The target is an antibiotic biosynthesis monooxygenase from Iodobacter ciconiae, possibly a single domain of it; proteins of this family are typically small folds of helices packed against a β-sheet. The binder is a nanobody, a single antibody domain that meets its target mainly through three loops, CDR1, CDR2 and CDR3. Both chains are numbered sequentially from their first residue.

Target sequence: MVGPVSPPPSNSNKHRPHTMSMYIFATLESLPHTVEEVRAVLRNMAVSSRQEPGCLHYQLLQSAEQPTLLHVFEEYKDAESISAHQASPHYQNYRQIISDKLARQPSVTIMTSLLTDRSGH

Starting nanobody: QVQLQESGGGLVQAGGSLRLSCAASGRTFGILAMAWFRQTPGKEREFVAAIGWSTGSTLYADSVKGRLTISRGNAKNTVSLQMNVLKPDDTAVYYCAALVSRDGQLTNYWGQGTQVTVSS

The predicted pose of the binder on its target:
């Protein structure tokens, strides 16, 4: 991993670590007969997740070639925001509902940004 | 493969303080964050606070800002929740959680919980 970009703070004895956004790319494969149900569950997850203060981006995608293959692209401001997300009531409910509707365990990749977002206005 | 043990709960009068602690053991590599949640009977589990493991950055629920403080504990792989100016509404079972990334998977591990009771 290319290390996080941390400009030096003005105080020589203390550095508050800055984190770059953390990104998640998840892939889910539904069973042939559960595609619509999985899409509906994931749509509800997107609505709730986008309300989280630490969730900066949440996109739900479907493979154009394989309709049972669904992807989620997520951006969180830091790791503790991911912790809050995965422990949220909406995430816990999603895990319960989806558990018997997938062909295999979801694939999850966690990544950091190589480019730093501009701060503020 | 991560075991979490909470301690420090108990009975305290309103306005008082408690310090909760949580120790992670077992296969503890890959911890990204540790967090505290709480649950009252008949309600869903509520986020309280989290701390990023590598950065020390913190995140708090609005309901607890200014009264509760999450920090790394003195012992390896521990987190603490300092609870000040406690109110009866803070009565709950407090759960420790650890967010772990391993082999491309994110997993939350949960402790058994510790009861905090705040009396009038």
């Amino acid at each position: 991993m290319v290390g996080p970009v941390s400009p030096p703070p003005s105080n020589s004895n203390k550095h508050r670590p800055h984190t770059m956004s953390m990104y998640i790319f998840a892939t889910l494969e539904s069973l042939p007969h559960t595609v619509e149900e999985v899409r509906a569950v994931l749509r509800n997850m997107a609505v709730s997740s986008r309300q989280e203060p630490g969730c900066l981006h949440y996109q739900l995608l479907q493979s154009a070639e394989q309709p049972t293959l669904l992807h989620v692209f997520e951006e969180y401001k830091d790791a503790e925001s991911i912790s809050a997300h995965q422990a949220s009531p909406h995430y816990q409910n999603y895990r319960q509902i989806i558990s018997d509707k997938l062909a295999r365990q979801p694939s999850v990749t966690i990544m950091t940004s190589l480019l730093t977002d501009r701060s503020g206005h | 493969q991560v075991q979490l043990q909470e301690s420090g709960g108990g009975l305290v009068q309103a306005g008082g303080s408690l310090r909760l602690s949580c120790a992670a053991s077992g296969r503890t590599f890959g911890i990204l964050a540790m967090a505290w949640f709480r649950q009252t009977p008949g309600k869903e589990r509520e986020f309280v606070a989290a701390i990023g493991w590598s950065t020390g950055s913190t995140l708090y629920a609005d309901s607890v800002k200014g009264r509760l403080t999450i920090s790394r504990g003195n012992a390896k792989n521990t987190v603490s929740l300092q609870m000040n100016v406690l109110k009866p509404d803070d009565t709950a079972v407090y759960y420790c959680a650890a967010l772990v990334s391993r082999d491309g998977q994110l997993t939350n591990y949960w402790g058994q919980g510790t009861q905090v009771t705040v009396s009038s």

The site on the target is mixed. A helical stretch runs from Ala79 to Pro89, strand residues Met22, Ile24 and Ser107 to Ile110 lie alongside, and Lys77, Asp78, Gln105 and Pro106 sit in loops. It therefore offers greasy patches, hydroxyl groups and two acids, Asp78 and Glu80, close to a lysine. No one has tested binding here: structures and rankings alike are computed by a structure prediction model. The starting nanobody has no reliably modelled placement, so its contacts cannot yet be described.

## Mutant 1: arginine in place of Leu59

Leu59 lies in the binder's CDR2. The substitution swaps a greasy side chain for a long, positively charged one, and no dependable contact is known for the leucine. The mutant ranks lower than the starting design, which remains the best design so far. Arg59 has no trustworthy placement either, so the contacts offer no explanation.

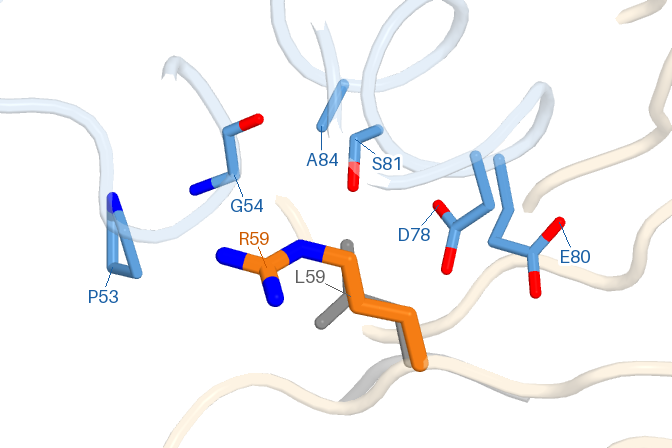
Arginine (orange) in place of the binder's Leu59 (gray), with target residues (blue) including Asp78, Glu80 and Ser81. Dashes in these pictures mark polar contacts in a single prediction; some don't hold up in repeat predictions, and the text doesn't count them.

## Mutant 2: glutamate in place of Leu32

Here a negative charge replaces a greasy side chain in CDR1, again at a position without a dependable contact. In silico, this mutant underperforms the starting design, which is kept. The model does not place Glu32 reliably, and the reason stays open.

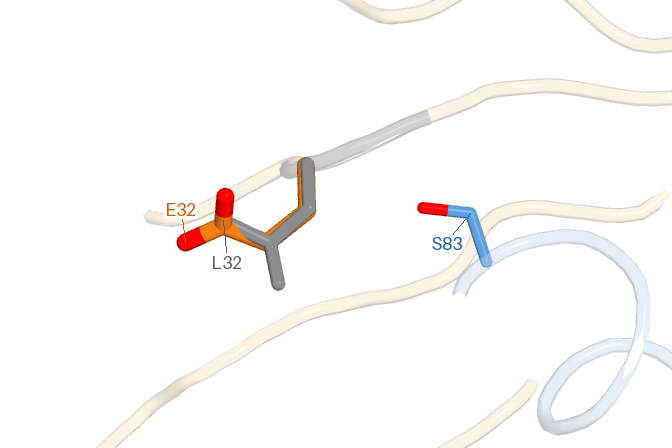
Glutamate in place of the binder's Leu32, near target Ser83, with the old binder laid onto the new pose.

## Mutant 3: arginine in place of Leu99

Leu99 belongs to CDR3, and its surroundings are also undefined at this stage. Putting a positive charge there lowers the ranking, and the starting design stays in front. With no reliable pose before or after, nothing in the contacts accounts for the drop.

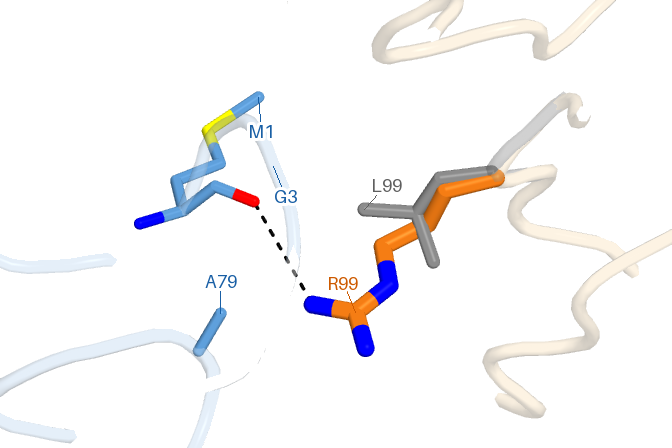
Arginine in place of the binder's Leu99, near target residues Met1, Gly3 and Ala79, with the old binder laid onto the new pose.

## Mutant 4: glutamate in place of Leu99, isoleucine in place of Leu106

Both substitutions fall in CDR3. One introduces a negative charge; the other merely reshapes a greasy side chain. Neither leucine has a known partner. The pair ranks lower than the starting design and is dropped. The new side chains are not confidently placed, and the two effects cannot be separated.

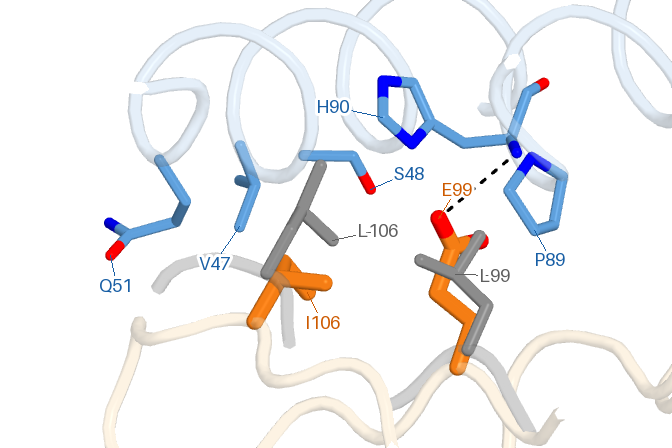
Glutamate in place of the binder's Leu99 and isoleucine in place of Leu106, with target residues including Gln51, Pro89 and His90 and the old binder laid onto the new pose.

## Mutant 5: glycine in place of Ala50, arginine in place of Ile51

These neighbors sit in CDR2. One substitution trims a methyl group, and the other trades a greasy side chain for a positive charge; neither original residue has a dependable contact. This mutant outperforms the starting design in silico and becomes the best design so far. Gly50 and Arg51 now both lie at the edge of contact with the target's Glu80. Attraction between Arg51 and that acid may help, though the touch is slight and the two changes come together.

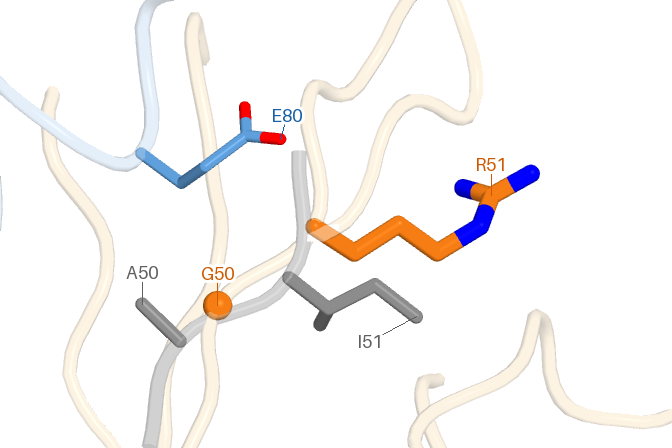
Glycine in place of the binder's Ala50 and arginine in place of Ile51, near target Glu80.

## Mutant 6: asparagine in place of Arg51, isoleucine in place of Thr55

Arg51 lightly meets the target's Glu80, while Thr55, also in CDR2, has no steady contact. The first substitution removes a charge and the second adds a greasy side chain. The mutant ranks lower, so Arg51 and Thr55 stay. Neither new residue is placed with confidence. Losing the positive charge near Glu80 could contribute, but the change at 55 is not ruled out.

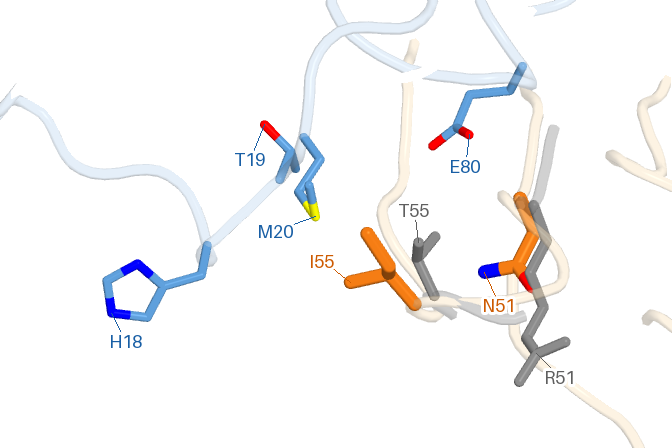
Asparagine in place of the binder's Arg51 and isoleucine in place of Thr55, near target residues including His18, Met20 and Glu80.

## Mutant 7: valine in place of Gly52, glycine in place of Ser57

Both CDR2 residues hold the target's Glu80 in the model: Gly52 by a hydrogen bond from its backbone, Ser57 by one of its own. The modelled interaction gets much weaker with the pair, and the previous design is retained. No reliable pose survives. Glycine at 57 has no side chain with which to replace serine's hydrogen bond, a likely part of the loss; valine's share is unknown.

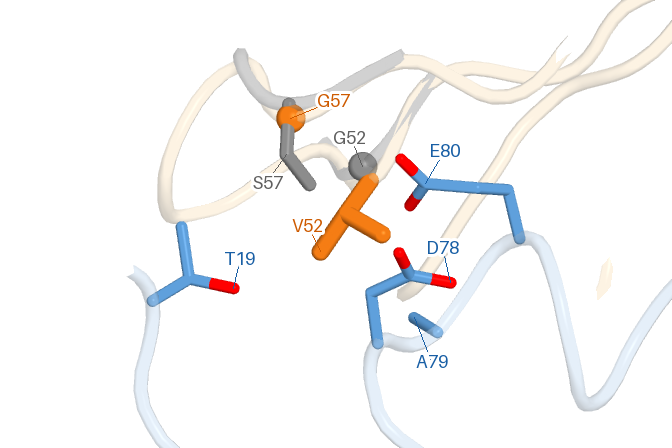
Valine in place of the binder's Gly52 and glycine in place of Ser57, near target residues Asp78, Ala79 and Glu80, with the variant laid onto the earlier design's pose.

## Mutant 8: phenylalanine in place of Leu99

In the best design so far, Leu99 of CDR3 nestles against the target's Ile82 and Ser83. Phenylalanine is still greasy, but larger and aromatic. It ranks far lower, and leucine stays. The confident placement disappears, perhaps because the bulkier ring does not fit where leucine does.

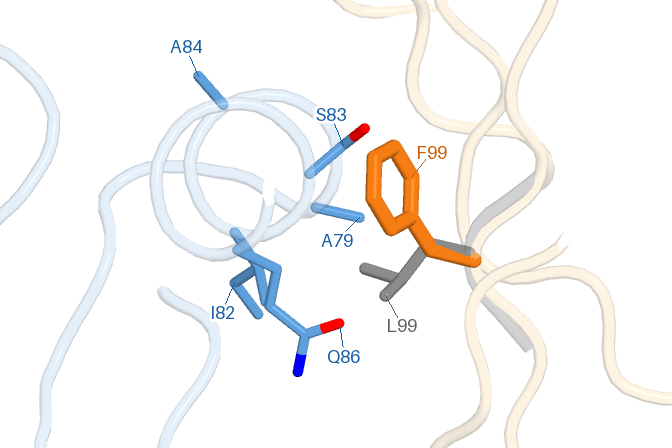
Phenylalanine in place of the binder's Leu99, near target residues Ile82, Ser83 and Gln86, with the variant laid onto the earlier design's pose.

## Mutant 9: glutamate in place of Gly52, aspartate in place of Asn108

Gly52 keeps its backbone hydrogen bond to the target's Glu80, and Asn108 in CDR3 hydrogen-bonds to the target's Gln86. Both substitutions bring in negative charge. The result is a far lower rank, and neither is carried forward. With the pose no longer dependable, blame cannot be divided. One plausible factor is that glutamate, like any side chain, adds bulk where glycine has none.

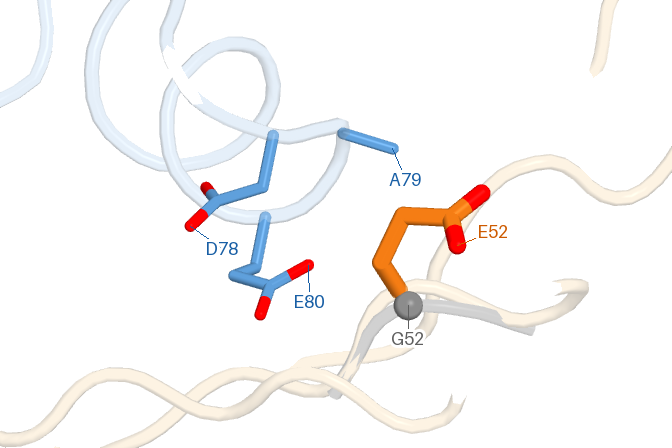
Glutamate in place of the binder's Gly52, near target residues Asp78, Ala79 and Glu80, with the variant laid onto the earlier design's pose.

## Mutant 10: arginine in place of Leu59

The first substitution returns, now on a design with a modelled interface. Leu59 rests against the target's Glu80 and Ser81. This time the mutant far outperforms its predecessor in silico and becomes the best design so far. Arg59 still lies against Glu80 and adds a hydrogen bond to Ser81. Elsewhere, the binder's Phe37 now meets Ala84, and Asn108 both contacts and hydrogen-bonds to Ser83. A charged side chain able to hydrogen-bond probably suits this polar, acidic spot better than leucine.

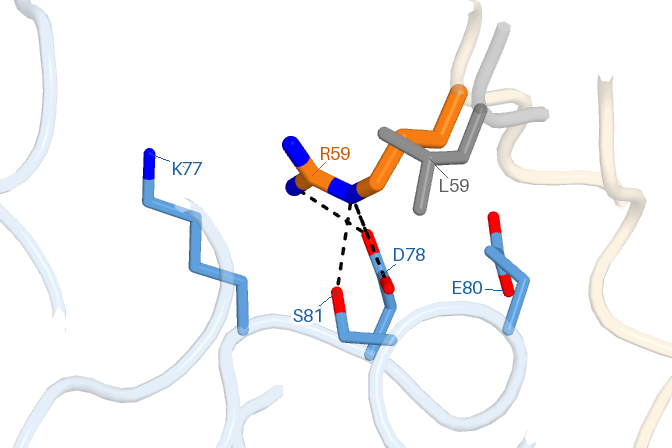
Arginine in place of the binder's Leu59, near target residues Lys77, Asp78, Glu80 and Ser81.

## Mutant 11: isoleucine in place of Leu32, arginine in place of Gly52

Leu32 grazes the target's Met22, Ala79 and Ile110, while Gly52 makes its backbone hydrogen bond to Glu80. The pair ranks far lower, leaving the best design so far untouched, and the model no longer finds a dependable pose. Arginine's charge is opposite to that of Glu80, yet it does not rescue the design; added bulk at position 52 is again a possible cause, with the isoleucine's part unresolved.

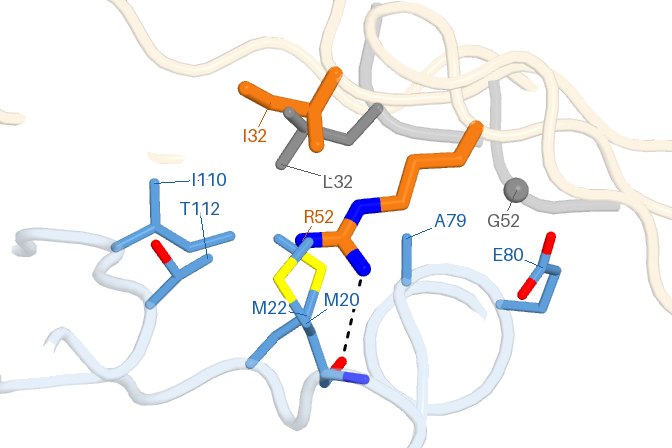
Isoleucine in place of the binder's Leu32 and arginine in place of Gly52, near target residues Met22, Ala79, Glu80 and Ile110.

## Mutant 12: leucine in place of Arg59, glutamate in place of Gln105

Arg59 contacts the target's Glu80 and hydrogen-bonds to Ser81. In CDR3, the binder's Gln105 hydrogen-bonds to the target's own Gln105. Changing both weakens the modelled interaction severely, and both original residues remain. No contact can be read with confidence. Leucine cannot hydrogen-bond to Ser81, which fits the decline, but the new charge at 105 may matter too.

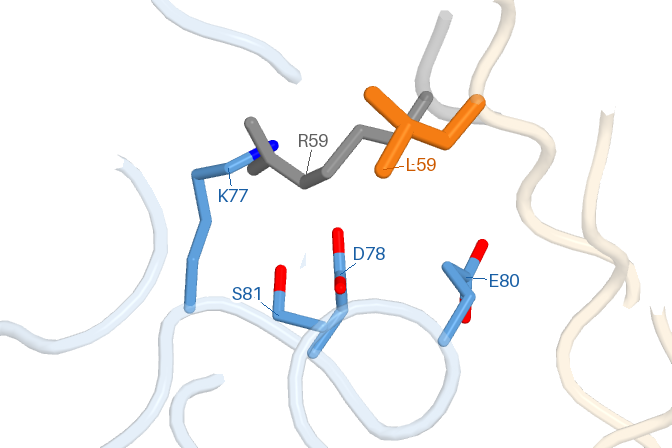
Leucine in place of the binder's Arg59, near target residues Lys77, Asp78, Glu80 and Ser81.

## Mutant 13: asparagine in place of Leu32, tyrosine in place of Arg59

Leu32 still only skims Met22, Ala79 and Ile110 on the target; Arg59 still engages Glu80 and Ser81. The substitutions make the first position polar and the second aromatic and uncharged. Far down the ranking, this mutant is set aside, its placement uncertain. Tyrosine lacks arginine's positive charge, a possible reason beside the acids, though the change at 32 clouds the reading.

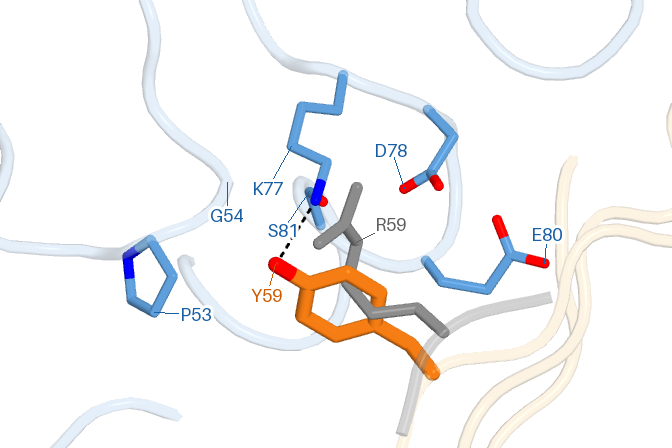
Tyrosine in place of the binder's Arg59, near target residues Lys77, Asp78, Glu80 and Ser81.

## Mutant 14: glutamate in place of Leu32, arginine in place of Gly104

Leu32 has the same light contacts as before, and Gly104 in CDR3 just reaches the target's Ser107 and Val108. The pair ranks higher and becomes the best design so far. Glu32 lies against Ile110. Arg104 forms a backbone-to-backbone hydrogen bond with Val108 and rests against Thr109, while the binder's Leu106 gives up contacts with Ile82 and Ile110. Arginine offers a side chain for Thr109 where glycine has none, a likely benefit. Why an acid is tolerated beside Ile110 is unclear, and the credit cannot be split.

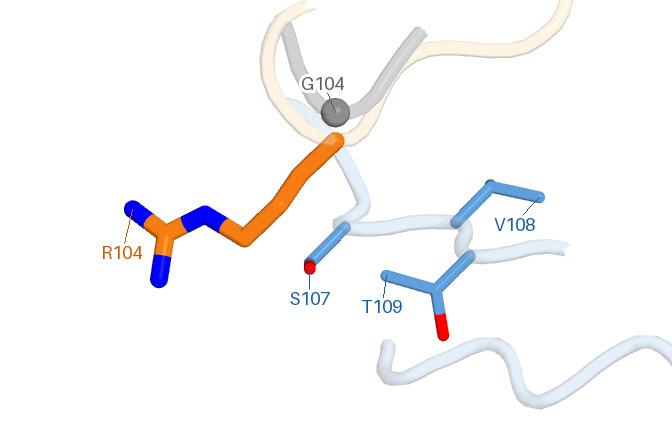
Arginine in place of the binder's Gly104, near target residues Ser107, Val108 and Thr109.

## Mutant 15: leucine in place of Glu32, leucine in place of Arg59

Glu32 touches Ile110. Arg59 now forms a salt bridge with the target's Asp78, hydrogen-bonds to Ser81 and lies against Glu80 and Lys77, despite sharing the lysine's charge. Reverting both positions sends the mutant far down the ranking, so neither leucine is kept. The pose holds: Leu32 contacts Met22 and Ile110, Leu59 contacts Glu80 and Ser81, and Leu106 gains Gln86 and Ile110. Contacts from Phe37 to Ala84 and from Leu106 to Ile24 vanish, as does Asn108's hydrogen bond to the backbone of Ser83. Leucine at 59 cannot form the salt bridge or the hydrogen bond, probably a major loss, although position 32 changes too.

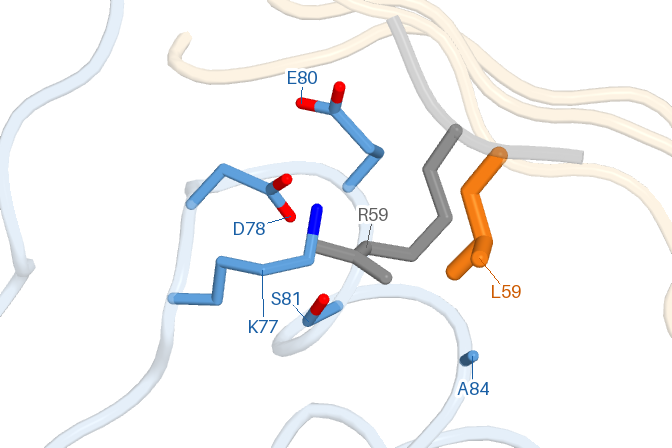
Leucine in place of the binder's Arg59, near target residues Lys77, Asp78, Glu80, Ser81 and Ala84.

## Mutant 16: lysine in place of Arg59, methionine in place of Asn108

Arg59 has the contacts just described. Asn108 uses its side chain to hydrogen-bond to Ser83, including that residue's backbone, and its own backbone to reach Gln86. The mutant underperforms by a wide margin in silico and is discarded, with no confident placement left. Lysine preserves the charge, whereas methionine's greasy side chain cannot replace asparagine's hydrogen bonds. That may explain much of the fall, but lysine is not cleared.

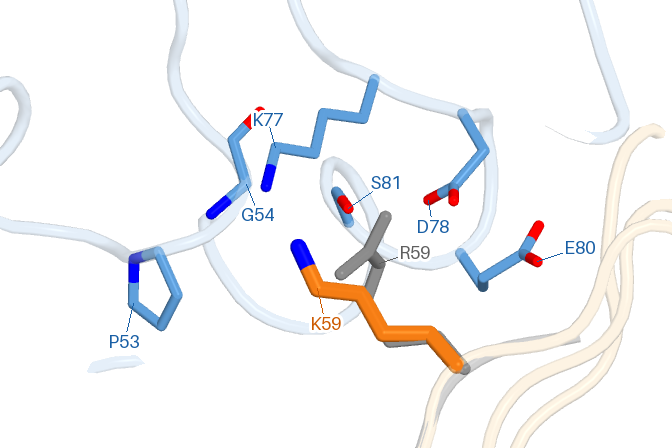
Lysine in place of the binder's Arg59, near target residues Lys77, Asp78, Glu80 and Ser81, with the variant laid onto the earlier design's pose.

## Mutant 17: arginine in place of Ser57, histidine in place of Arg104

Ser57 hydrogen-bonds to the target's Glu80; Arg104 pairs with Val108 through its backbone and lies against Thr109. The modelled interaction becomes far weaker, and both original residues stay. His104 keeps the backbone pairing but contacts Ser107 instead of Thr109. Arg57 loses the bond to Glu80 and ends up near the target's Arg16, where like charges should repel. Thr58 also loses its backbone hydrogen bond to Glu80, while Leu106 gains Ile82. The separate contributions remain unknown.

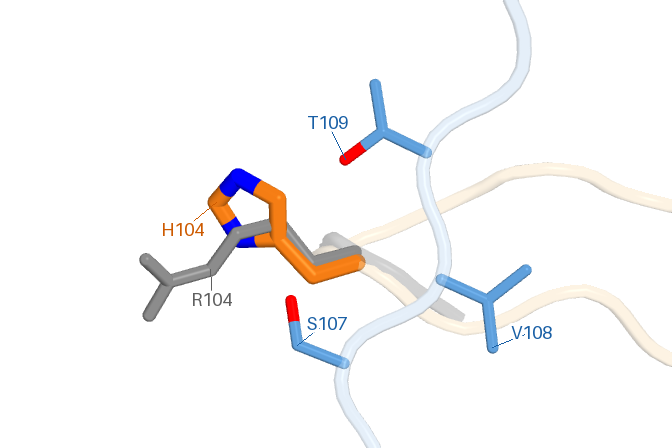
Histidine in place of the binder's Arg104, near target residues Ser107, Val108 and Thr109.

## Mutant 18: proline in place of Gly52

This substitution stands alone, at the glycine whose backbone hydrogen-bonds to the target's Glu80. Proline ranks far lower than the best design so far and is not adopted. The confident pose is lost. Proline's ring adds bulk and restricts the backbone, which probably disturbs this contact.

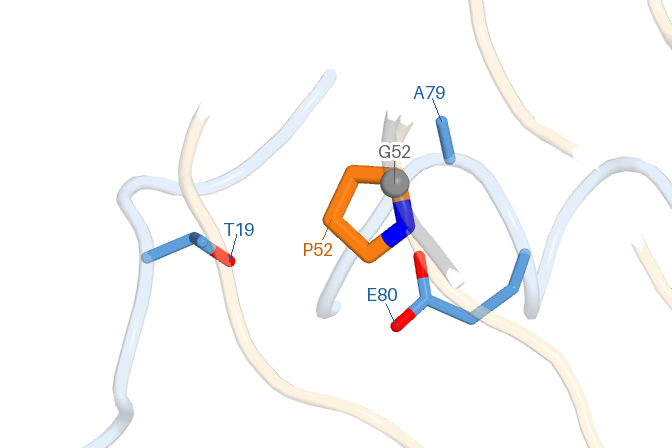
Proline in place of the binder's Gly52, near target residues Thr19, Ala79 and Glu80, with the variant laid onto the earlier design's pose.

## What this target wants from a binder

The overall best is mutant 14, which carries Glu32, Gly50, Arg51, Arg59 and Arg104 and is predicted to be far better than the start.

Final sequence: QVQLQESGGGLVQAGGSLRLSCAASGRTFGIEAMAWFRQTPGKEREFVAGRGWSTGSTRYADSVKGRLTISRGNAKNTVSLQMNVLKPDDTAVYYCAALVSRDRQLTNYWGQGTQVTVSS

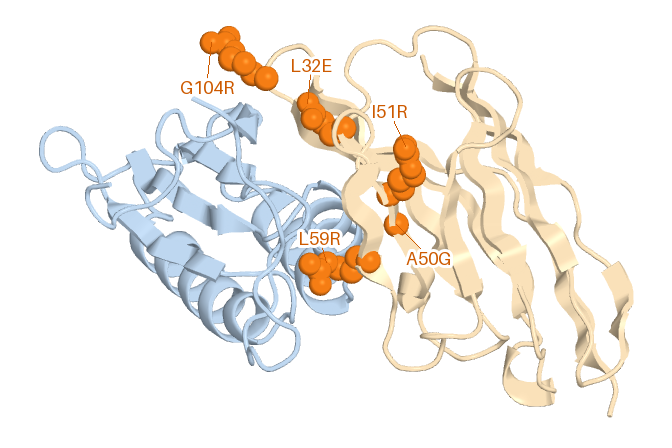
The whole final complex, with the target in pale blue, the binder in pale orange and the side chains that differ from the start as orange spheres.

The predictions favor a CDR2 that gathers around the target's Glu80. Position 52 should stay glycine: valine, glutamate, arginine and proline all fail there, and proline does so alone. Serine at 57 is favored for its hydrogen bond, though both replacements were tested alongside other changes. At 59, arginine suits the ground between Asp78, Glu80 and Ser81. It clearly beats leucine once a pose exists, but not in the starting design, so context matters; tyrosine and lysine were tried only in pairs.

In CDR3, the predictions favor a greasy side chain of leucine's size at 99, against Ile82 and Ser83. Arginine and phenylalanine each lose there alone, and glutamate loses in a pair. Asparagine at 108 appears valuable for its hydrogen bonds to Ser83, while arginine at 104 and glutamine at 105 look helpful beside the strand and loop around residues 105 to 109. Their evidence comes from paired changes. Leu106 adds greasy contact with Ile24 and Val108, and the framework's Phe37, Phe47 and Trp110 cover Ala84 and Ala87.

Position 32 is the least settled: glutamate is part of the best design, yet loses alone in the starting one. On these predictions, the things to avoid are side chains at 52, a bulky ring or charge at 99, and the loss of hydrogen-bonding groups facing Glu80, Ser81 and Ser83.